Designing a minibinder against an Acidobacteriota NADH:ubiquinone oxidoreductase subunit

The target is the NADH:ubiquinone oxidoreductase 30kDa subunit domain-containing protein from Acidobacteriota.

Target sequence: MVGRDWESEVKAVFGEDNVSRGADGYFWVQIGPQALRESVAALKDRLGLTNLSTIVAEDMREHYLLSYPFLGGIVVTLQVRIDKDKPEVPSLAGTVAGAIVYEREVHDVMGITPVGHPDLRRQVLPDDWPVGVHPLRKDTKLPSGSME

Starting binder sequence: MSEYEKIFEEIEAELGDSLEELAYKNGKAYAHFKIAKKFYDEGLSKNPKYFERIVKNLQEELEKMR

A model of the two together, with the target as the first chain:
Amino acid sequence: MVGRDWESEVKAVFGEDNVSRGADGYFWVQIGPQALRESVAALKDRLGLTNLSTIVAEDMREHYLLSYPFLGGIVVTLQVRIDKDKPEVPSLAGTVAGAIVYEREVHDVMGITPVGHPDLRRQVLPDDWPVGVHPLRKDTKLPSGSME
Amino acid sequence: MSEYEKIFEEIEAELGDSLEELAYKNGKAYAHFKIAKKFYDEGLSKNPKYFERIVKNLQEELEKMR
Repeated sequence: MVGRDWESEVKAVFGEDNVSRGADGYFWVQIGPQALRESVAALKDRLGLTNLSTIVAEDMREHYLLSYPFLGGIVVTLQVRIDKDKPEVPSLAGTVAGAIVYEREVHDVMGITPVGHPDLRRQVLPDDWPVGVHPLRKDTKLPSGSME
Repeated sequence: MSEYEKIFEEIEAELGDSLEELAYKNGKAYAHFKIAKKFYDEGLSKNPKYFERIVKNLQEELEKMR
């Protein structure tokens, strides 16, 4: 064999059943929220992937979904299912550049709390936005803004 | 049609097929776009209190990408 076999390496780190590869060649890795910090450490230590580009939050029917795309020689996106009854995830602030801001954005729009975040405050929502209203949740009614 | 409704419509048209890519290039811009789109689709974009500021922030994030 010539060259690096990324698929085998990613599967060795995360388990074959948790790894898929899209048509674009990007890797997708399903993990539990409790495994997030160790998964990030494994990306850095075993695959050399240190650049988190964003955190994407989606409201699915049965759960919230967080996607953590790590960029480098390949792309590996960690995907975390979040129970709607306990919308929490461990904070990556302090270990991953940019995470402190991305986690504020996720909390703003989806109401998922980054546990251990050092300075959780509003990032994208206007200052006078109603407390506890997370606009990208499917069940959220948007504030009219006309009522003062 | 408000000034910011027109601006949002132009942004949506310019993004076109690139919207999905925006999520991975600039998650902040993507978040602002999705919030603005929800206001717009639900008929709440005529009230400028939130929509105007969200669209302005979206413009700012898109400008950072140039």

All structures here are computed, and every binding outcome is a prediction drawn from their interfaces, not a measurement.

What happens when the binder changes from A to I at position 31? Predicted affinity increases. In the binder's third helix, A31 only grazes the target's V109, whereas I31 rests against the target's E105. The larger side chain probably fills space that a methyl group leaves open. This design becomes the baseline, the best so far, on which the next substitution is made.

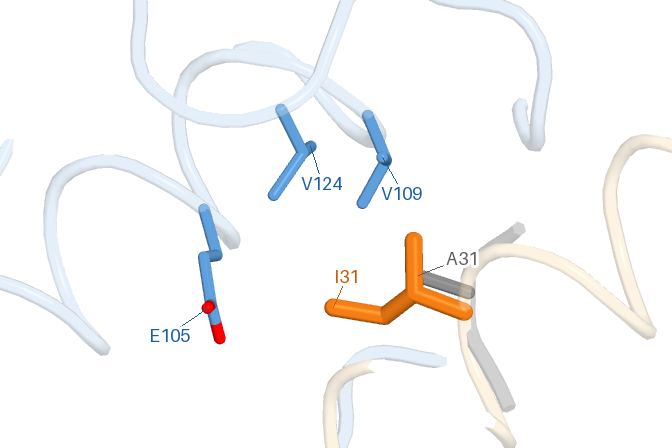
A to I at binder position 31 with target E105, V109 and V124, showing the old side chain in gray, the new one in orange and target residues in blue. In every panel, a dashed line is a polar contact in that particular model; the text follows the consensus of the predictions, so the two can differ.

What about G to S at position 27, a turn earlier in the same helix? Predicted affinity increases again. Glycine has no side chain and hardly reaches the target's T54. Serine lies against the target's Y102 and forms a hydrogen bond with E105. That polar pairing may explain the gain, and replacing a flexible glycine may also steady the helix. S27 joins I31 in the baseline.

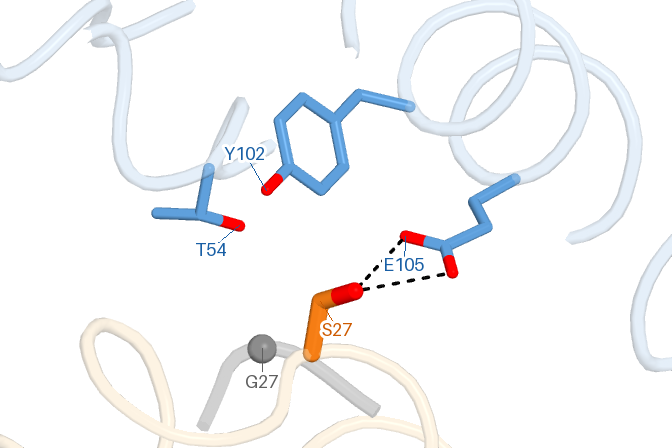
G to S at binder position 27, with target T54, Y102 and E105.

How does the binder respond to K to V at position 38? Predicted affinity decreases sharply. From the third helix, K38 hydrogen bonds to the backbone of the target's P135, R137 and T140 while lying along L142. Valine keeps the L142 contact but has no amino group to offer the loop's carbonyls. Losing those bonds is the likely cause, and new backbone bonds from the binder's N47 do not compensate. The baseline keeps K38.

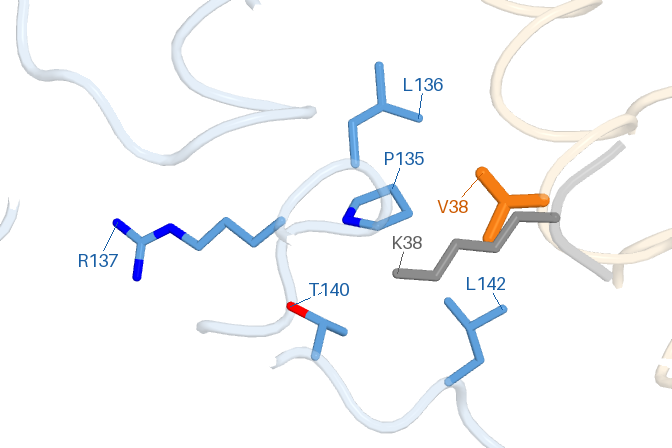
K to V at binder position 38, with target P135, L136, R137, T140 and L142.

What does E to Q at position 42 do? Predicted affinity stays about the same. Both side chains merely brush the target's L142 from the end of the third helix, so the negative charge seems to contribute little. The substitution is not carried forward.

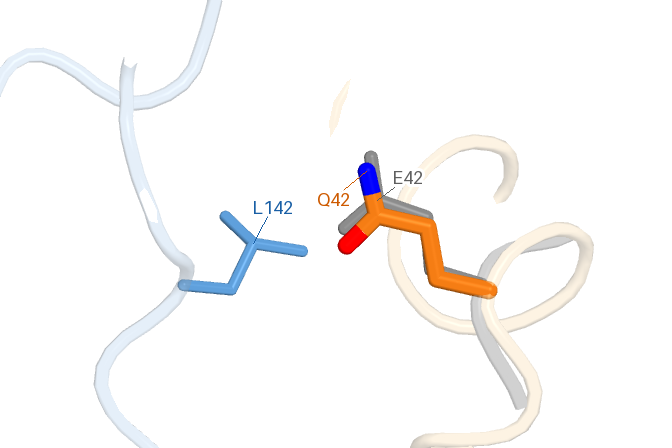
E to Q at binder position 42, with target L142.

And if E to Q at position 42 is combined with R to K at position 53? There is again little change in predicted affinity. Q42 remains at the fringe. In the fourth helix, K53 preserves the salt bridge that arginine makes with the target's D128 and also touches P126. Either positive side chain appears able to serve, and the baseline stands.

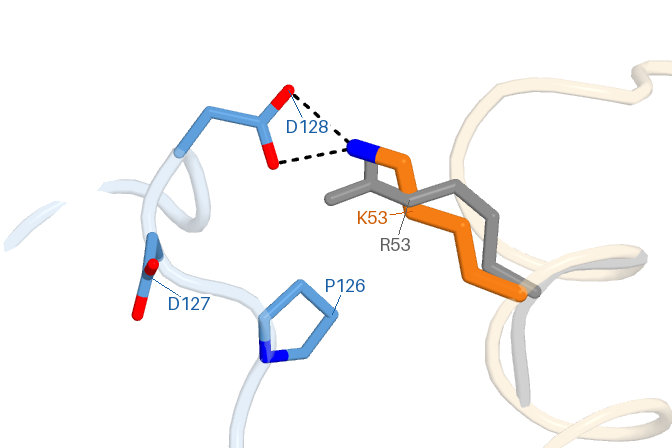
R to K at binder position 53, with target P126, D127 and D128.

What comes of H to Y at position 32 together with P to N at position 48? The pair increases predicted affinity. In the third helix, Y32 settles against the target's V124, which histidine only skims. In the loop before the fourth helix, P48 has no lasting target contact, but N48 hydrogen bonds to the backbone of the target's P143. The binder's F39 also gains contact with P143. Better nonpolar packing and a new hydrogen bond are both plausible causes, and neither substitution is tested alone. Both enter the baseline.

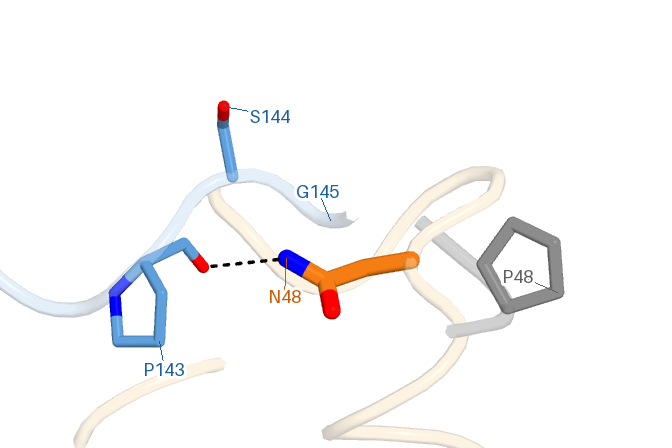
P to N at binder position 48, with target P143, S144 and G145.

Where do Y to L at position 24 and R to Q at position 66 lead? They leave predicted affinity essentially unchanged. In the second helix, leucine sits against the target's P69 just as tyrosine does, suggesting that this contact needs no aromatic ring. Position 66, the binder's last residue, has no consistent target contact in either form. Neither substitution is kept.

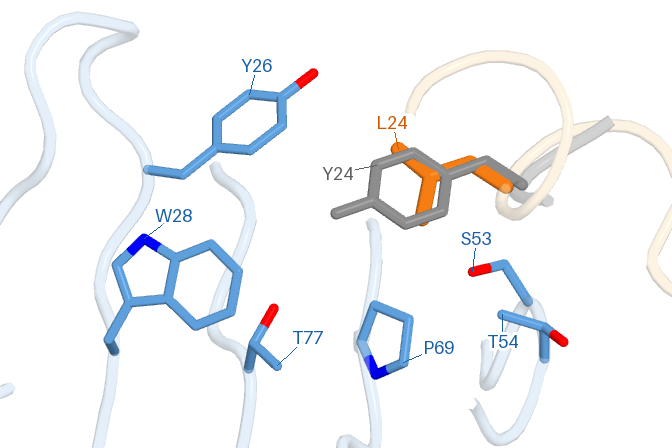
Y to L at binder position 24, with target Y26, W28, S53, T54, P69 and T77.

What is the effect of R to H at position 53? Predicted affinity holds roughly level. Histidine retains arginine's contact with the target's P126 but loses the salt bridge to D128. That bridge therefore seems dispensable, perhaps because water competes well for charges at the edge of an interface. R53 stays in the baseline.

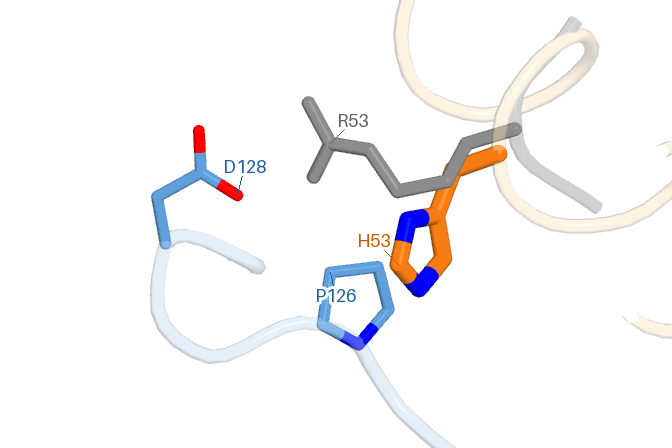
R to H at binder position 53, with target P126 and D128.

How does Y to V at position 50 fare? Predicted affinity hardly moves. From the fourth helix, Y50 hydrogen bonds to the backbone of the target's D128 and touches D128, W129, P130, P143 and G145. Valine keeps only W129 and P143, and the binder's K49 also loses its salt bridge to D128. The binder's I31 does gain contact with the target's V109 and V124, but the contacts do not fully explain why so much loss is tolerated. The baseline is unchanged.

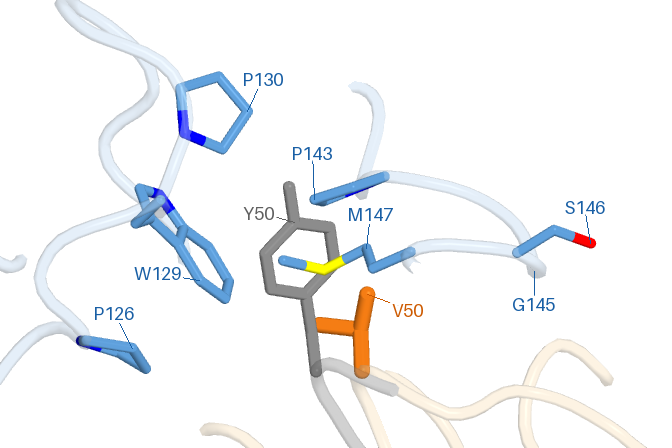
Y to V at binder position 50, with target P126, W129, P130, P143, G145, S146 and M147.

What follows from F to M at position 39 along with E to I at position 42? Predicted affinity decreases. The ring of F39, in the third helix, nestles against the target's W129, L142 and P143, while methionine makes only glancing contact with them. I42, like glutamate, scarcely meets L142. Losing a broad, rigid ring is the likelier cause, though the two effects cannot be separated. Both substitutions are dropped.

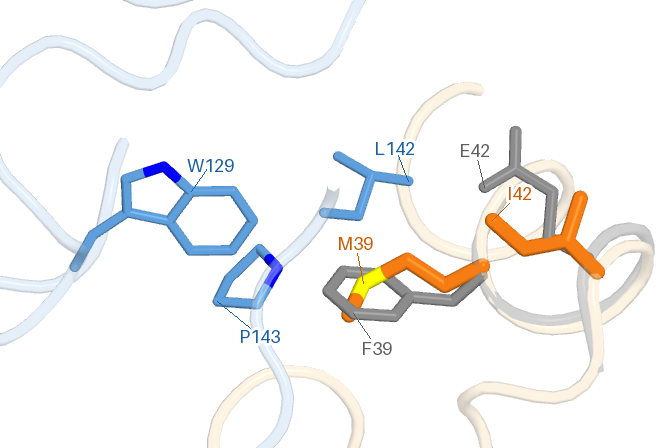
F to M at binder position 39 and E to I at position 42, with target W129, L142 and P143.

What if the binder takes I to V at position 31? Predicted affinity is much as before. Valine trades isoleucine's contact with the target's E105 for one with V124, and the binder's I35 gains contact with the target's V109. The site seems to accommodate more than one branched side chain through small shifts in packing. I31 remains.

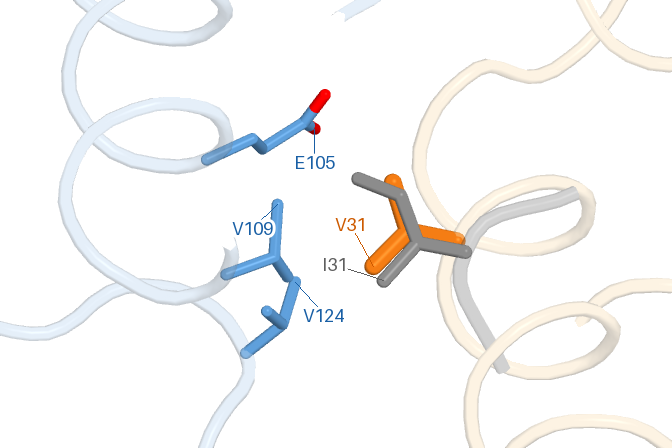
I to V at binder position 31, with target E105, V109 and V124.

How about K to A at position 28? The substitution makes no clear difference to predicted affinity. K28, in the third helix, lies against the target's V124, and alanine only skirts V124 and E105. This lysine apparently adds little, possibly because the binder's Y32 also covers V124. The baseline is retained.

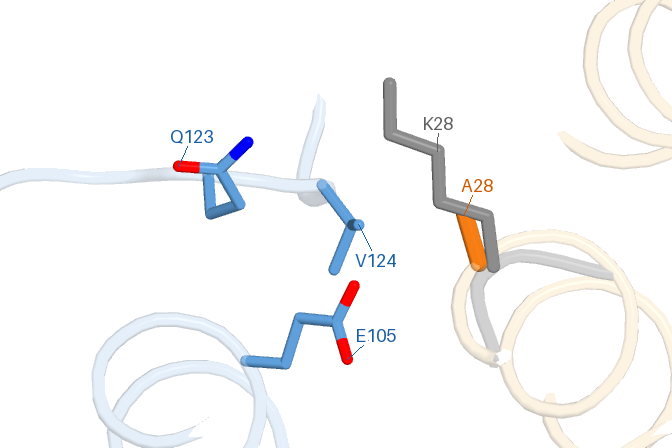
K to A at binder position 28, with target E105, Q123 and V124.

What results from Y to E at position 30 plus E to P at position 42? This design decreases predicted affinity. In the third helix, Y30 leans on the target's V56, which glutamate hardly contacts. P42 has no stable target contact, and the binder's F39 shifts from the target's W129 and P143 toward P135, T140 and K141. A charge is a poor partner for valine, and proline may distort the end of the helix, so either substitution could be responsible. Neither is adopted.

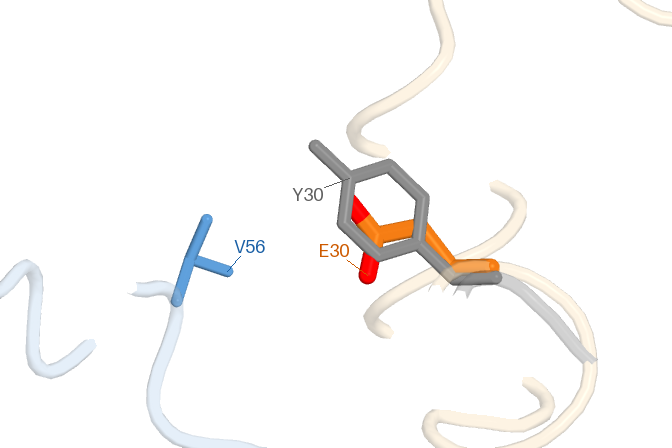
Y to E at binder position 30, with target V56.

What does the charge reversal K to E at position 49 bring? Predicted affinity stays about level. At the start of the fourth helix, glutamate keeps lysine's contact with the target's G145 but gives up the salt bridge to D128. As at position 53, an individual charge pair with D128 appears to count for little. The baseline keeps K49.

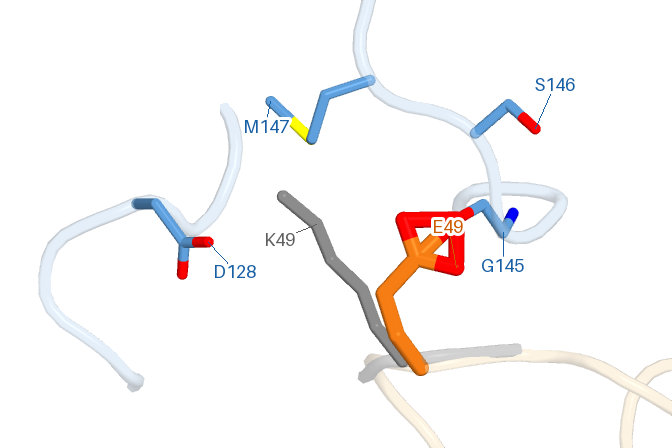
K to E at binder position 49, with target D128, G145, S146 and M147.

How do I to T at position 31 and L to K at position 44 work together? No real change in predicted affinity results. Where isoleucine rests on the target's E105, threonine hydrogen bonds to it and touches V124. Threonine is branched like isoleucine and valine, which may be why it fits. In the loop after the third helix, K44 loses most of leucine's contact with the target's L142. The substitutions may each be neutral or may offset one another, and neither is kept.

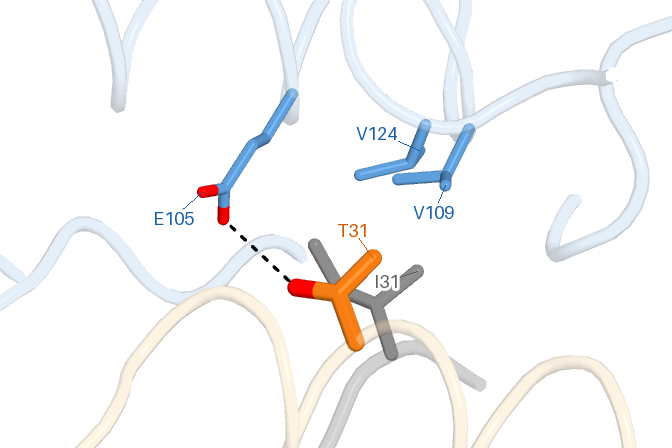
I to T at binder position 31, with target E105, V109 and V124.

What happens with K to M at position 34? Predicted affinity remains similar. Both residues reach from the third helix to lie against the target's L136. Lysine presumably makes this contact through its hydrocarbon stem, which methionine can imitate without a charge. K34 stays.

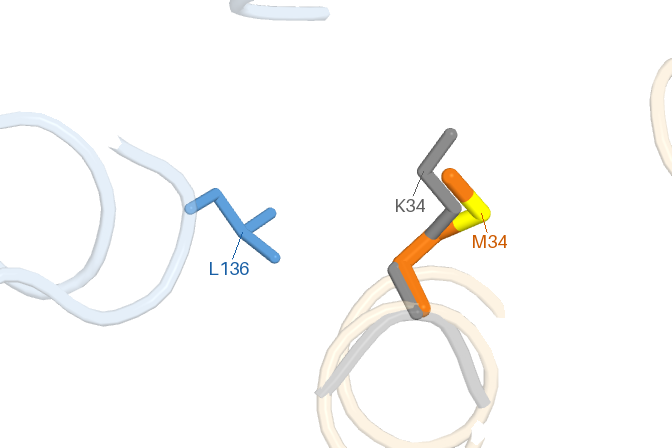
K to M at binder position 34, with target L136.

And I to E at the neighboring position 35? The decrease in predicted affinity is large. I35 sits against the target's P135 and L136. With glutamate there, the binder cannot be placed reliably on the target, so its new contacts are unknown. A likely reason is the cost of burying a negative charge against nonpolar residues. The baseline keeps I35.

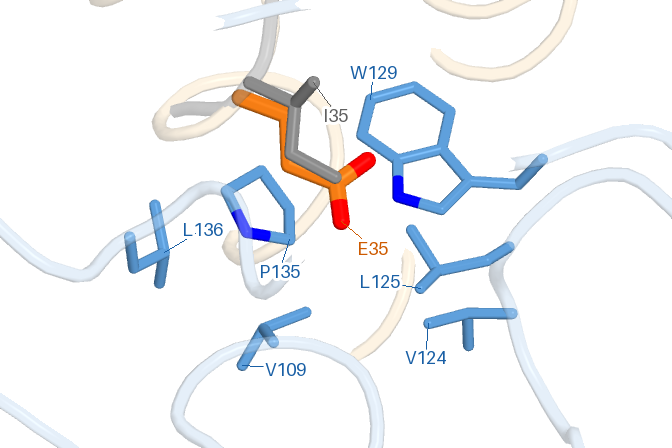
I to E at binder position 35, with target V109, V124, L125, W129, P135 and L136.

What does Y to F at position 50 change? Predicted affinity is nearly unaffected. Without the hydroxyl, the hydrogen bond to the backbone of the target's D128 disappears, but the ring still touches D128, W129, P130, P143 and G145. Together with the valine design, this suggests that the bond is optional. Y50 remains in the baseline.

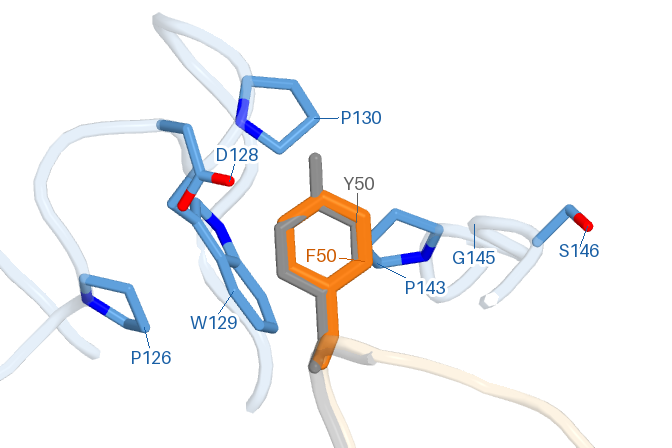
Y to F at binder position 50, with target P126, D128, W129, P130, P143, G145 and S146.

How does the binder fare with S to R at position 27 and Y to W at position 50? Predicted affinity decreases. R27 keeps serine's contact with the target's Y102, forms a salt bridge with E105 and hydrogen bonds to T54. W50 keeps most of tyrosine's neighbors and adds the target's P126, but loses G145 and the bond to D128. The binder's Y30 also leaves the target's V56. Those losses are tolerated in other designs, so the contacts give no clear explanation. Either larger side chain may crowd the interface, and neither is kept.

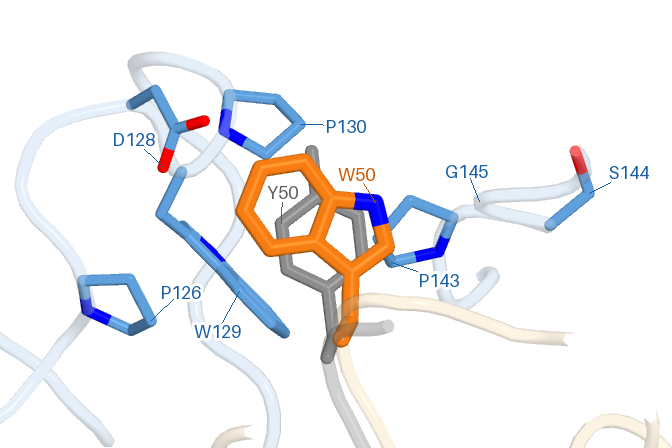
Y to W at binder position 50, with target P126, D128, W129, P130, P143, S144 and G145.

The best design overall carries G to S at position 27, A to I at position 31, H to Y at position 32 and P to N at position 48. Its modelled interface is confident, and its predicted affinity is far higher than that of the starting binder.

Final binder sequence: MSEYEKIFEEIEAELGDSLEELAYKNSKAYIYFKIAKKFYDEGLSKNNKYFERIVKNLQEELEKMR

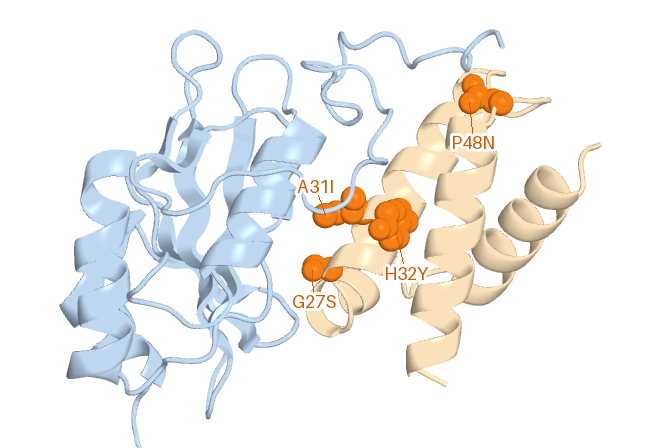
The whole final complex, with the target in pale blue, the binder in pale orange and the side chains that differ from the start as orange spheres.

What, then, does this target want from a binder? The predictions favor a third helix anchored on the target's loop from P135 to P143. That means nonpolar I35 against P135 and L136, K38 donating hydrogen bonds to the loop's backbone, and probably aromatic F39 against W129, L142 and P143. Near the target's E105, they favor a small hydrogen-bonding serine at binder position 27 and a branched side chain at 31. Y32 against the target's V124 and N48 bonding to the backbone of P143 are favored as a pair.

The predictions allow more freedom at binder positions 24, 28, 34, 49 and 53, and position 50 accepts the nonpolar V or F in place of Y. Above all, they argue against a negative charge at 35 and a short nonpolar residue at 38. They also disfavor, though only as tested in pairs, M39 with I42, E30 with P42, and the bulky R27 with W50.